Biochemist: The target is a DnaA-like protein from Flavobacteriaceae, with this sequence: MKKTAHDYHDLQQSIDSLIGKFGLQKTIEVIDSLTSNTELTTQDKEKVKLLLVFIISQSIEVFDLKEENFYTSSVQEYREARMSCYYLLKKYTDSSYAKIGESFNQSKRAILYNYHKCDEILSIPQFYKPFVEKFKILENNIINFIAKLN

The starting minibinder is: SSEEELEALKKARSKLLKAENRIASAKPGEDNRKAIEETSRALEAYMQAKDDYRDAVNREEQQ

Co-folded model of the target and the binder:
Amino acid sequence: MKKTAHDYHDLQQSIDSLIGKFGLQKTIEVIDSLTSNTELTTQDKEKVKLLLVFIISQSIEVFDLKEENFYTSSVQEYREARMSCYYLLKKYTDSSYAKIGESFNQSKRAILYNYHKCDEILSIPQFYKPFVEKFKILENNIINFIAKLN
Amino acid sequence: SSEEELEALKKARSKLLKAENRIASAKPGEDNRKAIEETSRALEAYMQAKDDYRDAVNREEQQ
Repeated sequence: MKKTAHDYHDLQQSIDSLIGKFGLQKTIEVIDSLTSNTELTTQDKEKVKLLLVFIISQSIEVFDLKEENFYTSSVQEYREARMSCYYLLKKYTDSSYAKIGESFNQSKRAILYNYHKCDEILSIPQFYKPFVEKFKILENNIINFIAKLN
Repeated sequence: SSEEELEALKKARSKLLKAENRIASAKPGEDNRKAIEETSRALEAYMQAKDDYRDAVNREEQQ
């Protein structure tokens, strides 16, 4: 088995973030719901498919875009939404870069580039405030949706 | 023409978004099985509408 070095401090920060967003009581309820429904993470392909589709839907909705242009438009806000979408699909659905690329008619390398670009932007959020605000809303909606897929 | 299929696609997407929002609006720990089933059906209808639209567009370009 691949051994992952884990940082308990990172876990504490993630839990604190949930508490900041939902409050303590709701965070406990969300965590309990996730732990009682192990089916989402191991066996339920339909729930994973719904999550994947939800991430795409929310990338379009949060950036206030039109679906018919989402995959092809070169306009900056569309590119930012797609970049966010690639990043979050990778983070939350365990999809490979190549698999994500198939869904967007993009190369594995293009997805990887956008993933790292998004990660870099998030590391210096003070320079990208309008984008980061939308990204945080989008990620919060995804976290909430995962909690509800019981 | 493909305009009819595009309109059906937009309606199917709207139904999918509403179903997704029903799941997202549930309280933590609430039994969401019916909402999840409805969303799965809405997703299938949406995917079919996308295929129908693509096929209609291809027919227009060839004929």

Structural biologist: All structures and binding effects here are computed, not measured.

Biochemist: What does the binder mutation S40->N do?

Structural biologist: S40, on helix 2, only grazes target L50. Predicted affinity is essentially unchanged, so the starting design remains the reference, our best so far. Asparagine does rest against target L50, but a polar amide probably gains little from a leucine.

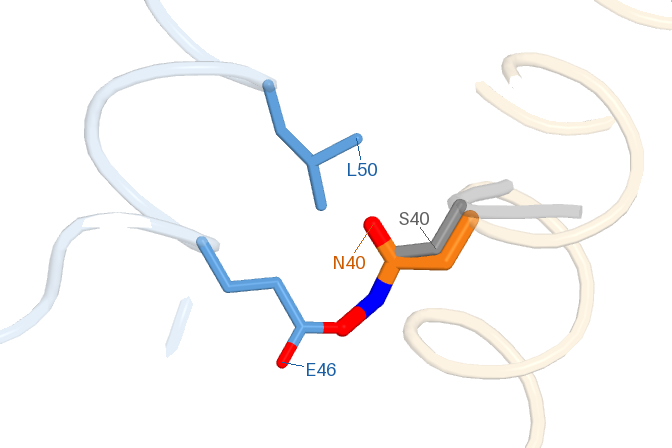
S40->N is shown with the old side chain in gray, the new one in orange, and target E46 and L50 in blue. In every panel, a dashed line is a polar contact in that particular model; the text counts only contacts that most of the models share.

Biochemist: What about A24->E with G29->Q?

Structural biologist: A24, on helix 1, hydrogen-bonds through its backbone to target N144 and K148, while G29, in the loop, has no lasting contact. The pair is predicted to weaken binding greatly, and no reliable bound arrangement emerges. Glutamate may crowd a close approach to the target, though the loop could also miss glycine's flexibility.

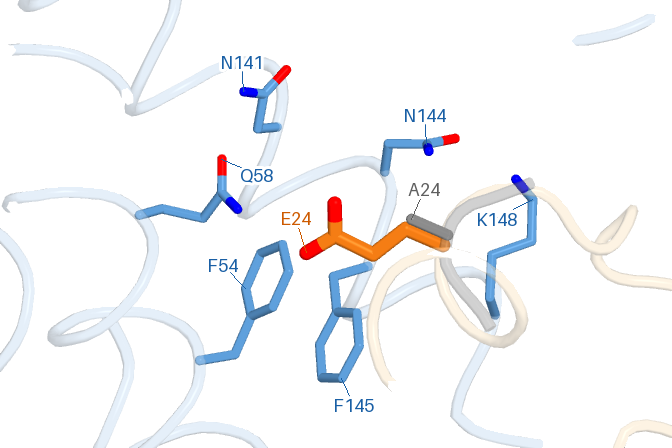
A24->E is overlaid on the reference pose near target F54, N144, F145 and K148.

Biochemist: How does a candidate with S25->N and N32->Y fare?

Structural biologist: S25, on helix 1, brushes target K148, and N32, on helix 2, hydrogen-bonds to that lysine's backbone. The modelled interaction gets much weaker, leaving the binder's placement uncertain. A bulky tyrosine probably cannot reproduce asparagine's short reach to the backbone, but the two mutations' effects cannot be separated.

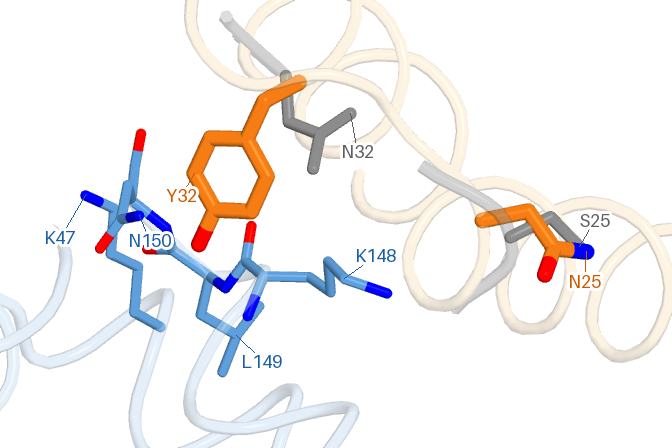
N32->Y and S25->N are overlaid on the reference pose beside target K47, K148, L149 and N150.

Biochemist: And E20->A together with I23->V?

Structural biologist: Both are on helix 1. E20 lies against target F54 and hydrogen-bonds to target S57, while I23 leans on target F145 and K148. Predicted affinity is far lower, with no trustworthy model of the complex. Both side chains get shorter, so lost packing is plausible, although this candidate cannot say which matters more.

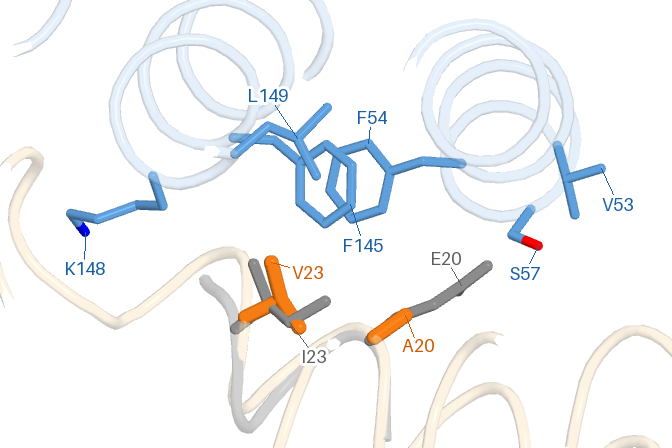
E20->A and I23->V are overlaid on the reference pose with target F54, S57, F145 and K148.

Biochemist: What happens with N32->E and Y46->F?

Structural biologist: N32 holds the backbone of target K148, and Y46, further along helix 2, both touches and hydrogen-bonds to target E67. These mutations are predicted to weaken binding sharply, and the new contacts cannot be read with confidence. Neither charged glutamate nor phenylalanine has a side-chain hydrogen-bond donor, so either could cost a polar link.

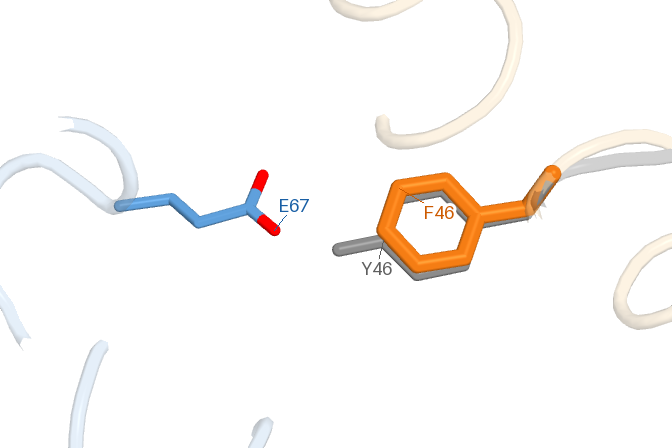
Y46->F is overlaid on the reference pose next to target E67.

Biochemist: Suppose E20->A is paired with K27->D?

Structural biologist: E20 meets target F54 and S57, whereas K27, in the loop, has no consistent partner. The modelled interaction becomes far weaker, and the binder finds no convincing position. Losing glutamate's contacts is the simpler explanation, but reversing a charge in the loop might contribute.

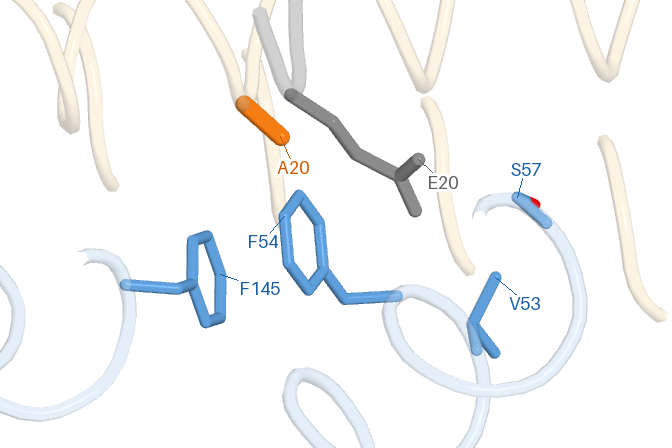
E20->A is shown with target V53, F54, S57 and F145.

Biochemist: What does T39->A do?

Structural biologist: T39, on helix 2, makes only glancing contact with target L50. The mutation is predicted to strengthen binding greatly, and this candidate becomes the reference. Alanine settles against target L50, and binder L16 and E20 now pack against target V53. E20 also trades its hydrogen bond with target S57 for one with the backbone of target F54. Meanwhile, target E61 loses its salt bridge to binder R13 and its contact with binder L17. My inference is that removing threonine's branched, partly polar side chain lets both helices seat better on the hydrophobic surface.

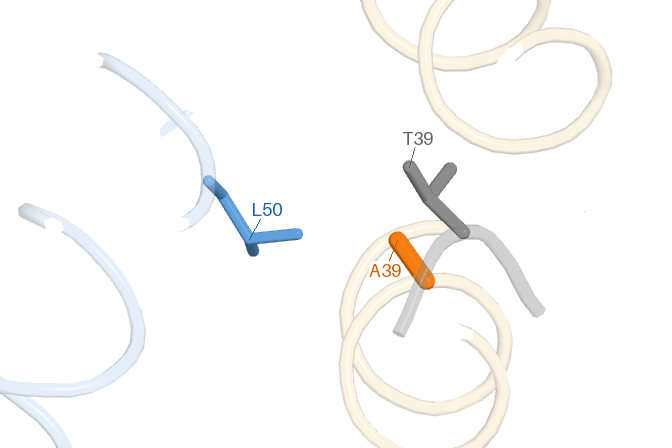
T39->A is shown beside target L50.

Biochemist: With A39 carried forward, what about I23->G?

Structural biologist: I23 sits against target F145 and K148. Predicted affinity is much lower, and the binding geometry is left unresolved. Glycine removes the whole hydrophobic side chain and tends to loosen helices, so both packing and helix stability may suffer.

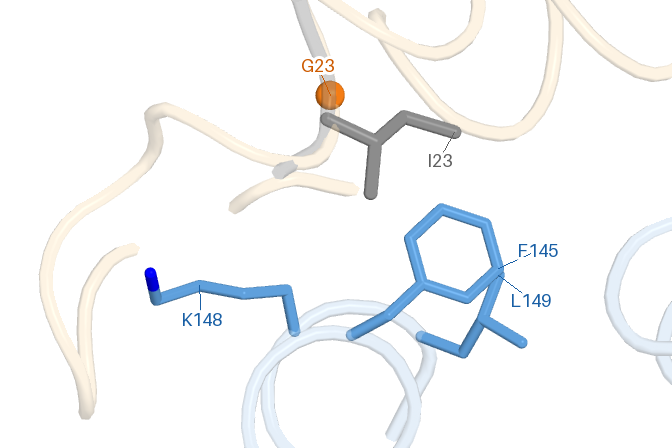
I23->G is overlaid on the reference pose near target F145, K148 and L149.

Biochemist: How does E20->M compare?

Structural biologist: In the reference, E20 touches target L50, V53, F54 and F145, and hydrogen-bonds to the backbone of that F54. The modelled interaction is about as strong as before, so E20 stays. Methionine reaches the same residues without the hydrogen bond. That suggests a long side chain able to pack here matters more than its charge.

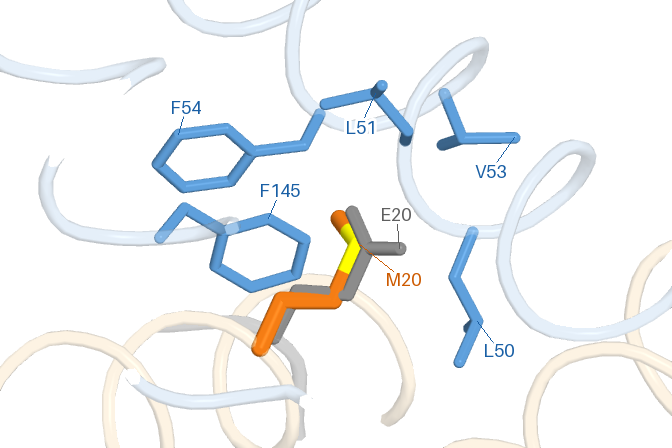
E20->M is shown among target L50, V53, F54 and F145.

Biochemist: And E20->A combined with A24->V?

Structural biologist: E20 covers that same hydrophobic patch, while A24 touches target F54 and makes a backbone hydrogen bond to target K148. The combination is predicted to weaken binding severely, with no dependable placement of the binder. Alanine may leave a gap at position 20, and branched valine may fit poorly at 24.

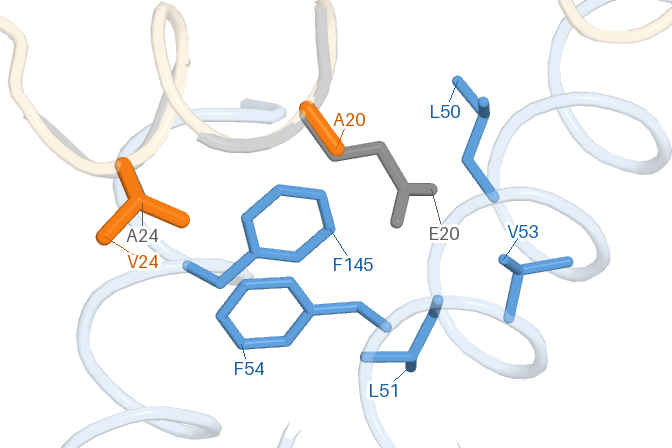
E20->A and A24->V are overlaid on the reference pose with target L50, V53, F54 and F145.

Biochemist: What does E20->A do by itself?

Structural biologist: It removes the side chain spanning target L50, V53, F54 and F145. Predicted affinity is far lower, and no well-defined complex appears. This mutation alone could therefore account for the losses in the pairs containing it, though that does not clear its partners. Since methionine is tolerated, alanine is probably too short to cover the patch.

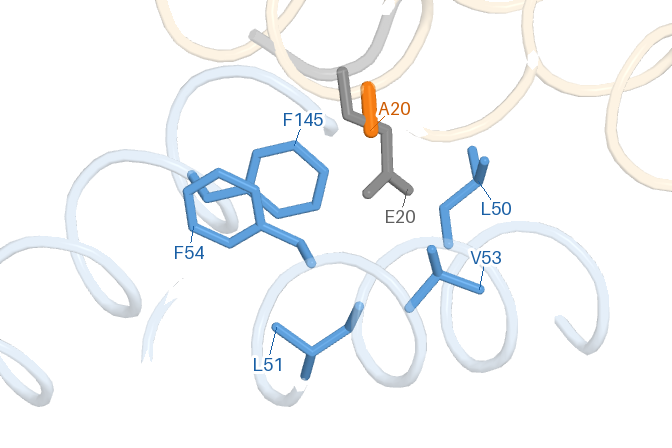
E20->A is shown facing target L50, V53, F54 and F145.

Biochemist: What about A24->G?

Structural biologist: A24 contacts target F54, and its backbone bonds to target K148. The modelled interaction gets much weaker. Glycine keeps neither interaction and merely skims target F145 and K148. Alanine's methyl group likely supplies close packing while steadying the end of helix 1 for the backbone bond.

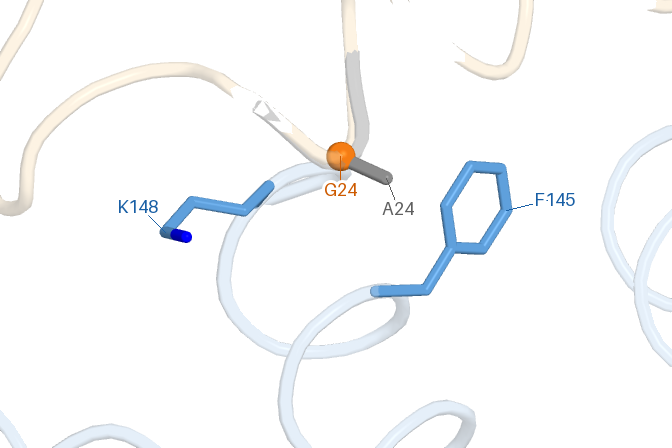
A24->G is shown near target F145 and K148, with the reference binder overlaid on the candidate's pose.

Biochemist: How does the candidate with S40->I do?

Structural biologist: S40 has only marginal contact with target E46 and L50. Predicted affinity is higher, and I40 enters the reference. Isoleucine packs against both residues. Asparagine also reached target L50, in the starting design, without a benefit, so the gain probably comes from offering a nonpolar surface to the leucine and the glutamate's carbon chain.

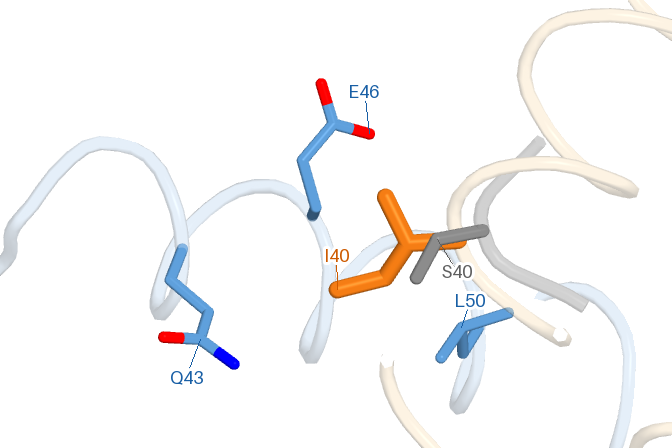
S40->I is shown with target Q43, E46 and L50.

Biochemist: What follows from A26->L and M47->E?

Structural biologist: A26, in the loop, hydrogen-bonds through its backbone to target K148, and M47, on helix 2, scarcely reaches target K49. The pair is predicted to strengthen binding, and both mutations carry forward. L26 keeps the backbone bond and E47 forms a salt bridge with target K49, while binder A24 stops packing against target F54. The new charge pair is an appealing explanation, but neither mutation is assessed alone.

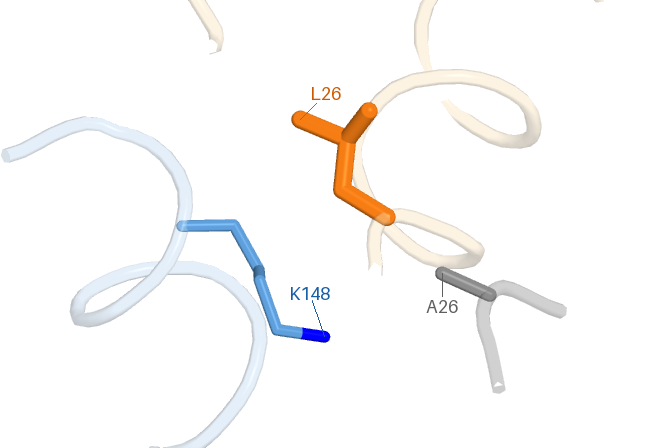
A26->L is shown next to target K148.

Biochemist: And L43->Q?

Structural biologist: L43, on helix 2, lies across target K49 and L50. The modelled interaction gets far weaker, so leucine stays. Glutamine still meets target K49 but loses target L50, presumably because its polar end is a poor partner for a hydrophobic side chain.

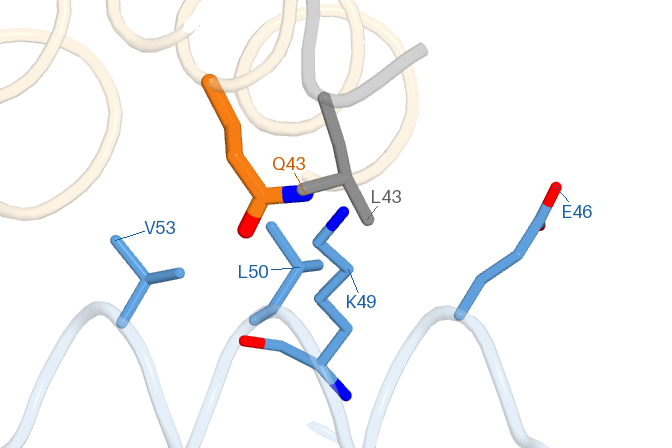
L43->Q is shown among target E46, K49, L50 and V53.

Biochemist: What about L17->I with I23->V?

Structural biologist: L17, on helix 1, lightly brushes target V53 and S57, while I23 nestles against target F145, K148 and L149. Predicted affinity stays about level, and the reference is unchanged. I17 packs against target S57, V23 keeps target F145 and K148 but loses L149, and binder A24 regains target F54. Valine thus seems tolerable at 23, at least alongside I17, which fits E20->A being the main problem in its earlier pairing with I23->V.

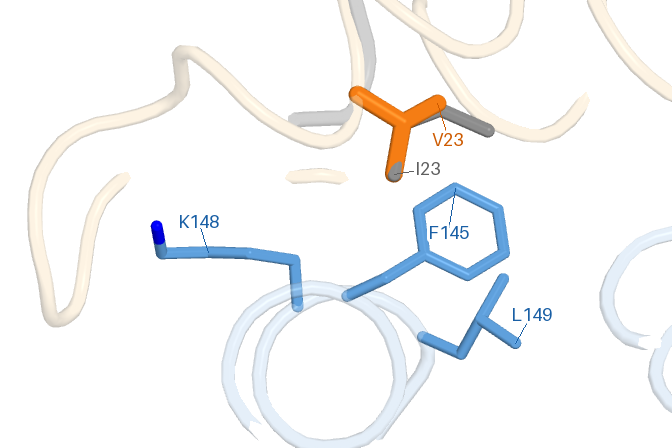
I23->V is shown beside target F145, K148 and L149.

Biochemist: Which design comes out best overall?

Structural biologist: The one carrying A26->L, T39->A, S40->I and M47->E. Its predicted affinity is far higher than the starting design's, and its interface is modelled with confidence. Its sequence is: SSEEELEALKKARSKLLKAENRIASLKPGEDNRKAIEEAIRALEAYEQAKDDYRDAVNREEQQ

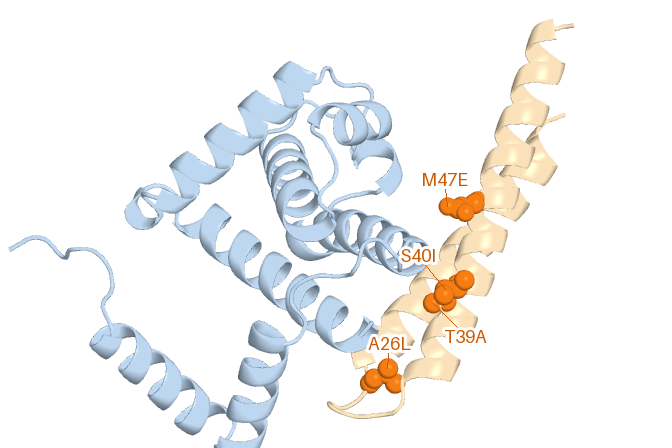
The whole final complex is shown with the target in pale blue, the binder in pale orange, and side chains that differ from the start as orange spheres.

Biochemist: So what does this target want from a binder?

Structural biologist: The predictions favor close coverage of the hydrophobic surface formed by target L50, V53, F54, F145 and L149. On binder helix 1, that means a long side chain at 20, glutamate or methionine, a branched hydrophobic one at 23, and alanine at 24. On helix 2, they favor a small alanine at 39 against target L50, with larger nonpolar residues nearby, isoleucine at 40 and leucine at 43. Binder L16 and I36 extend the packing.

Around that core, the favored design places binder R13 opposite target E67 and binder E47 opposite target K49. The backbone at binder positions 24 and 26 hydrogen-bonds to target K148, and binder N32 bonds to the backbone of target K148 and N150.

The predictions argue against alanine at 20, glycine at 23 or 24, threonine at 39 and glutamine at 43. Larger residues at 24 and replacements for N32 also look risky, although that evidence comes only from paired mutations.